The target is the immunity protein Imm1 from Actinomycetes.

Target sequence: MILNALTRHGWHYAETLEAQLQLASQLLETLPPESSTGRFRDPGGDAVFSFSDRIHDDVTELPTNFLRVGLNSKTGYGALIWFVSERDPRKGGIYEQTWISDNPSPPARDPRVVSDPGGPRFHHLRSTLPRARVQAAIDEFCRTGTGDRPACVDWVIGHPSGRRQDEPHIDYPPAVDDPWA

Starting binder: MSERRRRRVLRRMIRALMDYLERKEGKNGENREVLMQLSLLFVNLRNGFRTFEKAFLQLFPEKAYRKFVRKFL

Folding the sequences together gives this model.
């Protein structure tokens, strides 16, 4: 199984466990933190990790499993989103939902971990994990090598944007009105 | 169109479609695959118009795509 990783710099690949762990560590170290410079605002970076029997790029079929990782290096917190596509052979149960990391001992203040850079939106603080817990989940993902959900952290049902099923709905202003009108 | 404007338009289209689909989330999770694909586009916007179109057409006809895109250009 090949680890496929997507960052703002493109696709990256690793085949051996040692190379996979090294790649994940390097990519997490290079994720940009949230920046609030006056002219340019960067909500922070994220990466998506997937396992497949082949490499994937912009012109090929996507992998069927995804572990999306956000990290704010300034606060030392990250967060995870995990799910599989309809094309994945694993069905039912956890494979029919999107899962967001869950922290029963959340930080006292919002650690500003990006969940959706398009808004931007940030993870609920209860979704955020210390960097070491984020790293442990990624290490498990690589050691398993199948794209299955890491067991070493807790999870709650949510959406690909990072919104949790158990949080009060927060309406972010849409980028536009109804796009169909 | 400049690369900066191109990225801005793409982000707005992705955000608008994701917001629409999330409002419809109660329909047996059928939009989850497309929402996943859209979330990947926010990570890397290179060649993103092609990928956005493919994702859009999984749920909607081409006529709807042309109408949608026109609102952002």
């Amino acid at each position: 199984m090949i680890l496929n990783a997507l960052t703002r710099h493109g696709w990256h690949y690793a085949e051996t466990l040692e190379a996979q762990l090294q790649l994940a560590s390097q990519l997490l170290e290079t994720l940009p933190p949230e920046s609030s410079t006056g002219r340019f605002r960067d909500p922070g970076g994220d990466a998506v990790f997937s396992f497949s029997d082949r490499i994937h790029d912009d012109v090929t079929e996507l992998p069927t499993n995804f572990l999306r990782v956000g990290l704010n290096s300034k606060t030392g917190y990250g967060a995870l989103i995990w799910f599989v596509s309809e094309r994945d052979p694993r069905k039912g149960g956890i494979y029919e939902q999107t899962w967001i990391s869950d922290n029963p001992s959340p930080p006292a203040r919002d650690p500003r971990v990006v969940s959706d850079p398009g808004g931007p939106r940030f993870h609920h603080l209860r979704s955020t994990l210390p960097r070491a817990r984020v790293q442990a989940a990624i290490d498990e993902f690589c050691r398993t090598g199948t794209g299955d959900r890491p067991a070493c952290v807790d999870w709650v049902i949510g959406h690909p944007s990072g919104r949790r099923q158990d949080e009060p709905h927060i309406d972010y202003p849409p980028a536009v009105d109804d796009p169909w009108a | 169109m400049s690369e900066r404007r191109r990225r801005r338009v793409l982000r707005r289209m992705i955000r608008a479609l994701m917001d629409y689909l999330e409002r419809k989330e109660g329909k047996n999770g059928e939009n989850r695959e497309v929402l996943m694909q859209l979330s990947l586009l926010f990570v890397n916007l290179r060649n993103g118009f092609r990928t956005f179109e493919k994702a859009f057409l999984q749920l909607f006809p081409e006529k709807a795509y042309r109408k949608f895109v026109r609102k952002f250009l």

Each complex was modelled rather than measured, so every binding outcome is a prediction.

## Variant 1: R11Y

The replacement R11Y, in the binder's first helix, raised predicted affinity and became the baseline. The arginine had made no lasting contact, whereas the tyrosine rested against target P43 and P117. Aromatic rings pack well on prolines, which probably explained the gain.

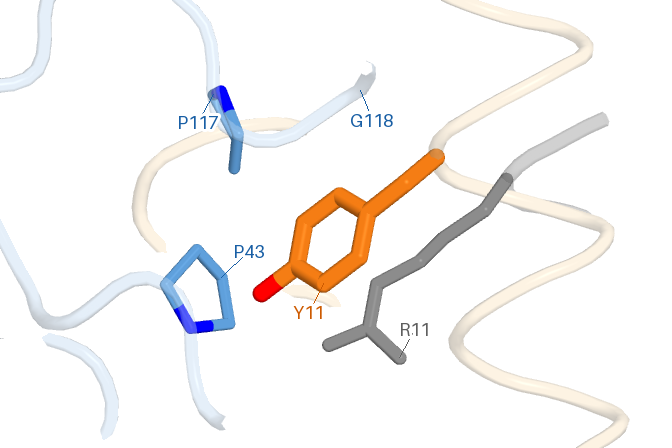
R11Y is shown near target P43, P117 and G118, with the old side chain gray, the new one orange and target residues blue. In every panel, a dashed line is a polar contact in that particular model; a bond that most other predictions lack is treated as absent in the text.

## Variant 2: N44T and F68M

With N44T and F68M together, predicted affinity was much lower. Binder loop residue N44 had hydrogen-bonded to the target backbone at T7 and R8, and threonine kept only the R8 bond. In helix 4, methionine retained target P179 but traded V176 for W180. Either replacement could have been responsible.

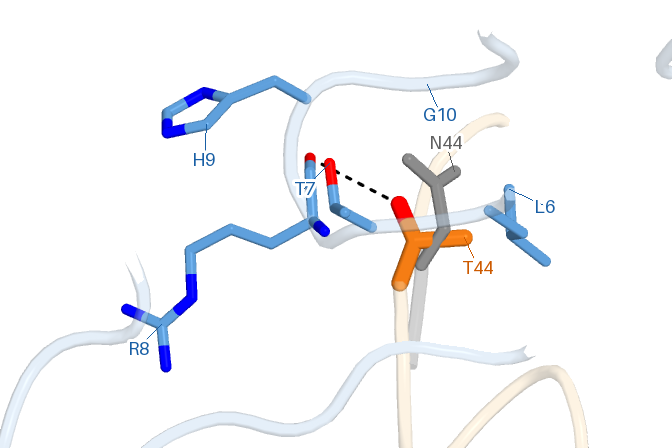
N44T is shown with target L6, T7, R8, H9 and G10.

## Variant 3: V43F

V43F was expected to be a weaker binder. The helix 2 valine had fitted against target L6, T7, D46 and V48. Phenylalanine reached R8, P43 and P117 but lost V48, and the binder shifted, separating its Y11 from target P117. The ring was probably too bulky for this site.

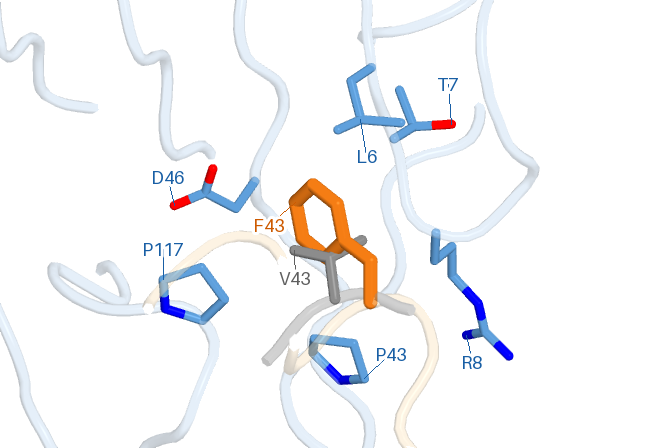
V43F is shown with target L6, T7, R8, P43, D46 and P117, with the old binder overlaid on the new pose.

## Variant 4: R4L

R4L left predicted affinity essentially unchanged and was not kept. Arginine and leucine alike lay against target F40, suggesting that this helix 1 contact did not depend on charge.

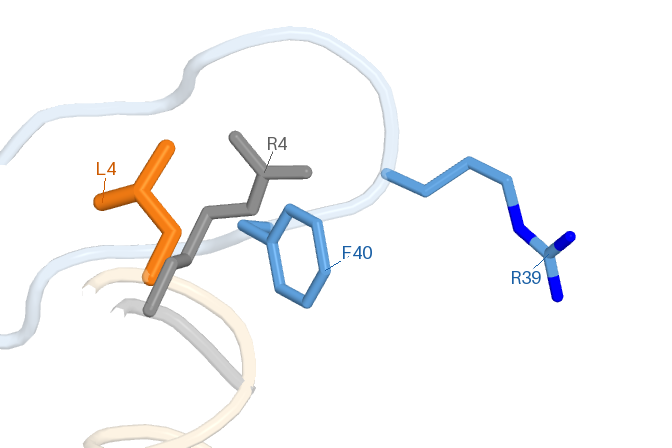
R4L is shown beside target R39 and F40.

## Variant 5: F68L

Predicted affinity fell sharply with F68L. Like the earlier methionine, leucine in helix 4 touched target P179 and W180 instead of V176 and P179. More distant contacts also disappeared, including binder Y11 with target P117. The aromatic ring may have helped seat the binder against the target's tail.

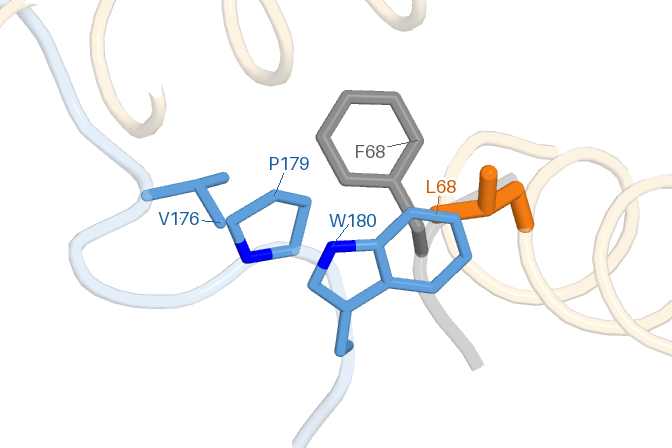
F68L is shown with target V176, P179 and W180.

## Variant 6: R32Y

R32Y gave a much weaker predicted binder. The helix 2 arginine had only grazed the target around V84, E86 and E96, while tyrosine packed against F83 and hydrogen-bonded to T98. However, binder E22 and N44 lost their hydrogen bonds to the target backbone, a cost that may have outweighed the local gain.

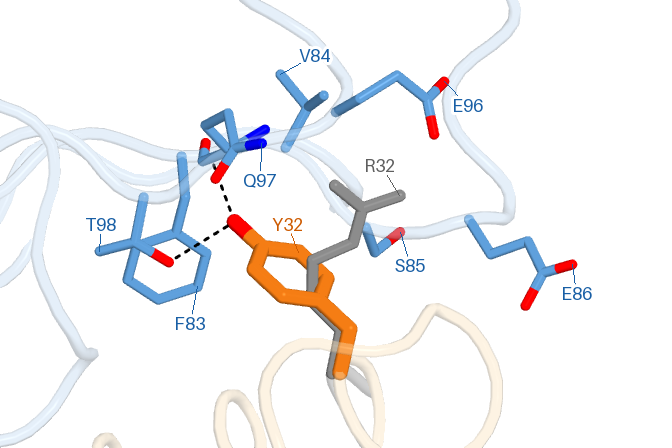
R32Y is shown with target F83, V84, S85, E86, E96, Q97 and T98.

## Variant 7: F42Q

With F42Q, predicted affinity was higher, and this variant became the baseline. Phenylalanine in helix 2 had lain against target D116 and P117. Glutamine kept the P117 contact and hydrogen-bonded to R68 and D116, while binder S39 also bonded to R68. An amide can both donate and accept hydrogen bonds, which probably suited these oppositely charged neighbors.

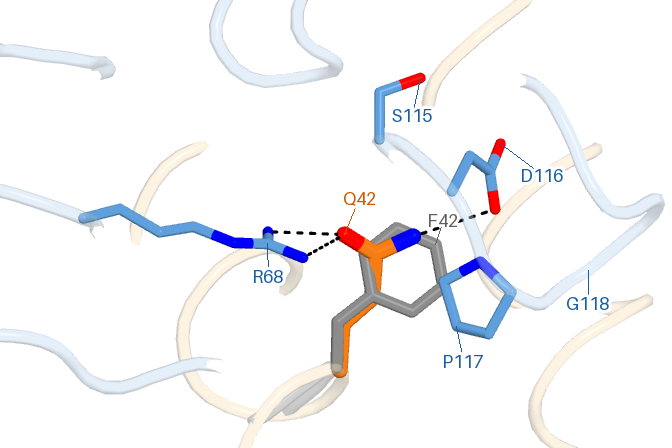
F42Q is shown with target R68, S115, D116, P117 and G118.

## Variant 8: F56E

F56E made predicted affinity far lower. The helix 3 phenylalanine had packed against target W180, but the binder now adopted a different pose, with the glutamate near target D58. Lost aromatic packing was a likely cause, perhaps compounded by repulsion between the acids.

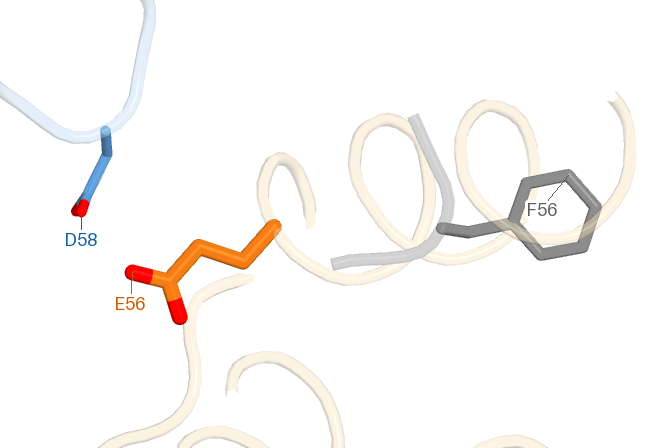
F56E is shown with target D58, with the old binder overlaid on the new pose.

## Variant 9: N44L

The N44L variant was expected to bind much more weakly. Leucine in this binder loop still touched target L6, but the hydrogen bonds to the T7 and R8 backbone vanished and the binder shifted. Together with the threonine variant, this suggested that the asparagine amide served as an anchor.

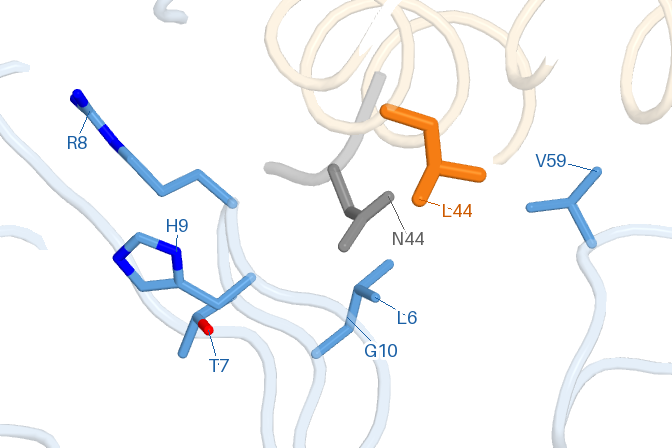
N44L is shown with target L6, T7, R8, H9, G10 and V59.

## Variant 10: M18H

Predicted affinity dropped steeply with M18H. Methionine in helix 1 had packed against target P160 and S161, whereas histidine only brushed D116 and S161. Binder Y11 also lost target P117. The rigid, polar ring probably could not follow the surface as the flexible methionine had.

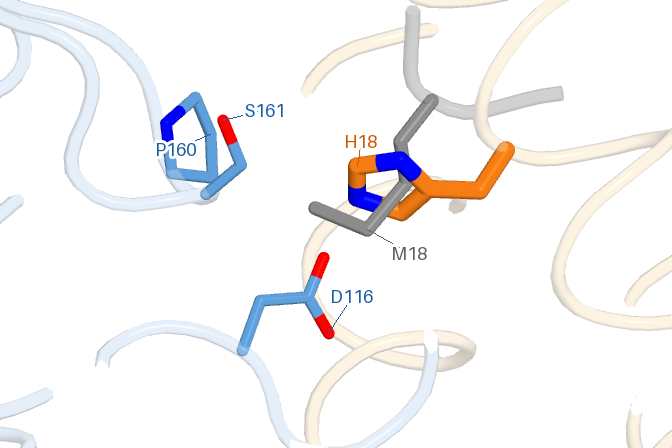
M18H is shown with target D116, P160 and S161.

## Variant 11: M18L and E22V

Combining M18L and E22V in helix 1 gave far lower predicted affinity. Binder M18 had covered target P160 and S161, while E22 had packed against H159 and P160 and hydrogen-bonded to S161. Valine's side chain cannot form such bonds, but the modelled placement was too uncertain to read new contacts or assign the loss to either replacement.

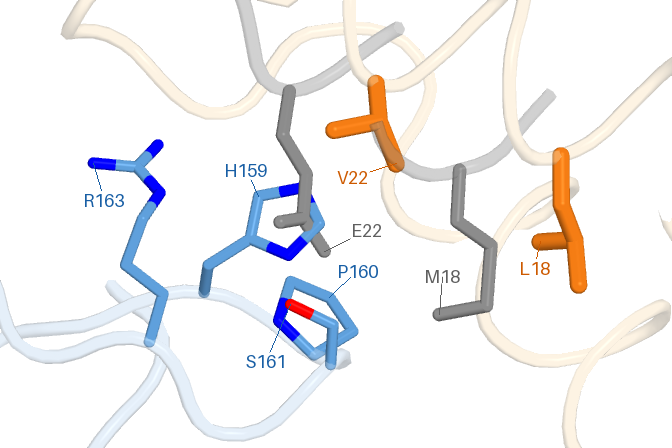
E22V and M18L are shown with target H159, P160, S161 and R163.

## Variant 12: R7K and F56E

R7K paired with F56E was expected to be a much weaker binder. Binder R7 in helix 1 had just skimmed target F40. In a shifted pose, the lysine met target W180, while E56 in helix 3 lost that residue and found no stable partner. F56E alone had already caused a large drop, so the lysine's effect remained unclear.

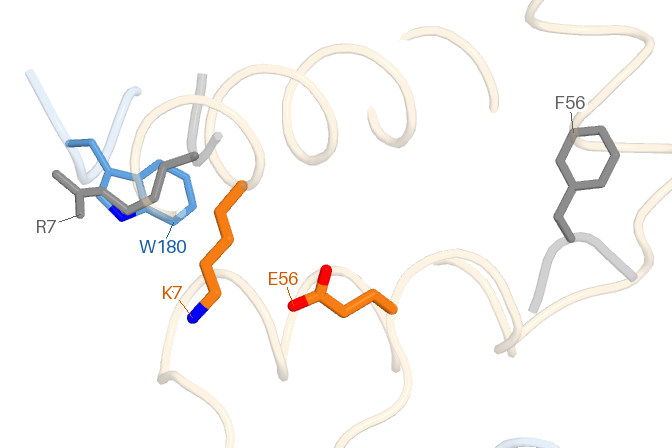
R7K and F56E are shown with target W180, with the old binder overlaid on the new pose.

## Variant 13: R8W

After the binder replacement R8W, predicted affinity was about the same, and the baseline stood. The helix 1 arginine had lightly touched target R39 and F40, and tryptophan packed against F40. As with R4L, a hydrophobic side chain at this patch brought no apparent benefit.

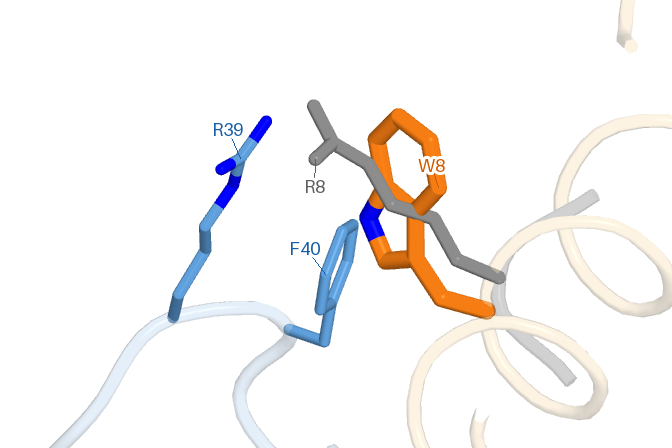
R8W is shown beside target R39 and F40.

## Variant 14: F56L

F56L lowered predicted affinity greatly. Leucine in helix 3 lost the phenylalanine's contact with target W180, and binder N44 lost its bonds to the target backbone. Since an uncharged replacement fared poorly too, the missing ring seemed a better explanation at position 56 than charge alone.

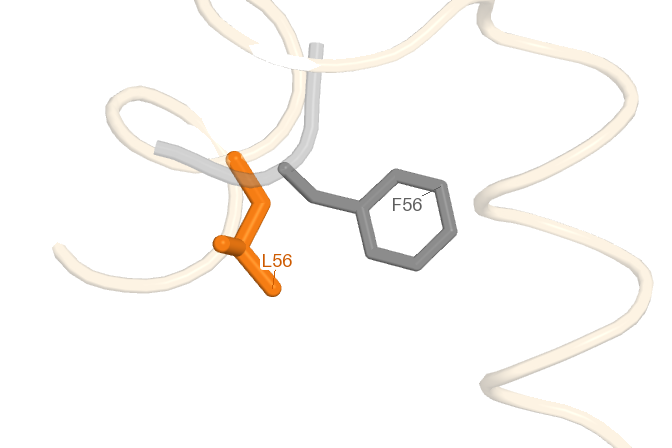
F56L is shown with the old binder overlaid on the new pose and no target residue near enough to draw.

## Variant 15: M36K and T51K

M36K with T51K produced a stronger predicted binder, which became the baseline. In helix 2, methionine had touched target L62, F66, F83 and S85; lysine lay along F83 and V84 and hydrogen-bonded to the V84 backbone. In helix 3, threonine had lacked a steady partner, whereas lysine formed a salt bridge with target D58. Either polar interaction could have helped, and neither replacement was tested alone.

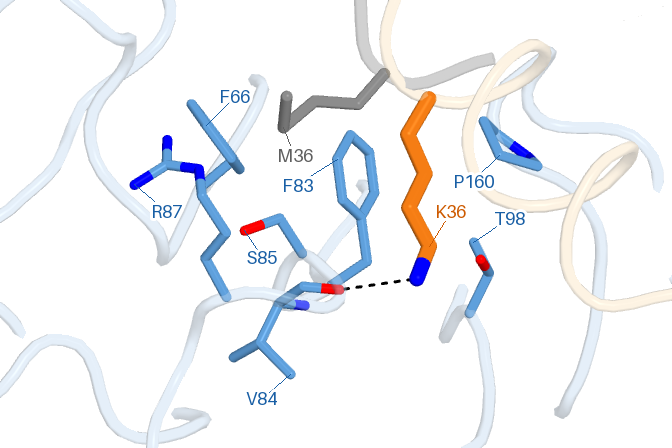
M36K is shown with target F66, F83, V84, S85, R87, T98 and P160.

## Variant 16: D19R and Q42F

With D19R and Q42F, predicted affinity was far lower. In helix 1, the aspartate's salt bridge with target R121 gave way to an arginine that touched Y172 but sat near R121's like charge. In helix 2, restoring phenylalanine removed the hydrogen bonds to target R68 and D116. This undid an earlier gain, though the share due to D19R was unresolved.

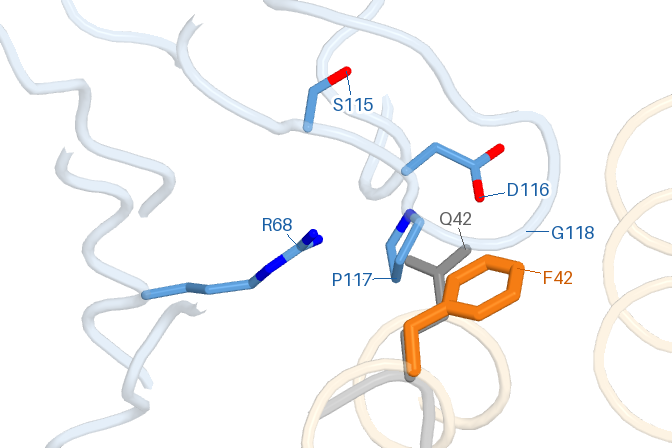
Q42F is shown with target R68, S115, D116, P117 and G118.

## The final design

The best design was variant 15, carrying R11Y, F42Q, M36K and T51K. Its predicted affinity was far higher than that of the starting binder, and its interface was modelled with confidence.

Final binder: MSERRRRRVLYRMIRALMDYLERKEGKNGENREVLKQLSLLQVNLRNGFRKFEKAFLQLFPEKAYRKFVRKFL

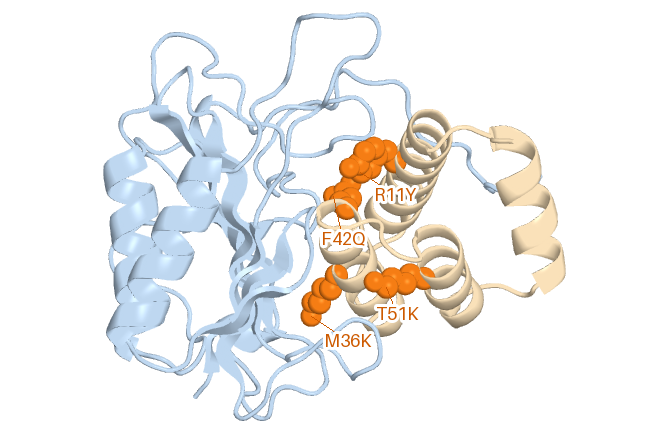
The final complex is shown with the target pale blue, the binder pale orange and side chains that differ from the start as orange spheres.

## What the target wants

The predictions favored aromatic side chains at binder position 11, against target P43 and P117, and at 56 and 68, against the tail around P179 and W180. They favored amides at binder 42, between target R68 and D116, and at 44, beside the T7 and R8 backbone. A compact valine suited binder 43, and a flexible methionine suited 18, against target P160 and S161.

Evidence from paired replacements was less certain. It supported lysines at binder 36 and 51, facing the target's V84 backbone and D58, and keeping binder D19 and E22 opposite target R121 and S161.

The predictions argued against removing the rings at binder 56 and 68, adding rings at 18, 32 or 43, or giving up the amide at 44. Hydrophobic replacements facing target F40 made little difference, and new local contacts were no guarantee of higher predicted affinity when established ones were lost elsewhere.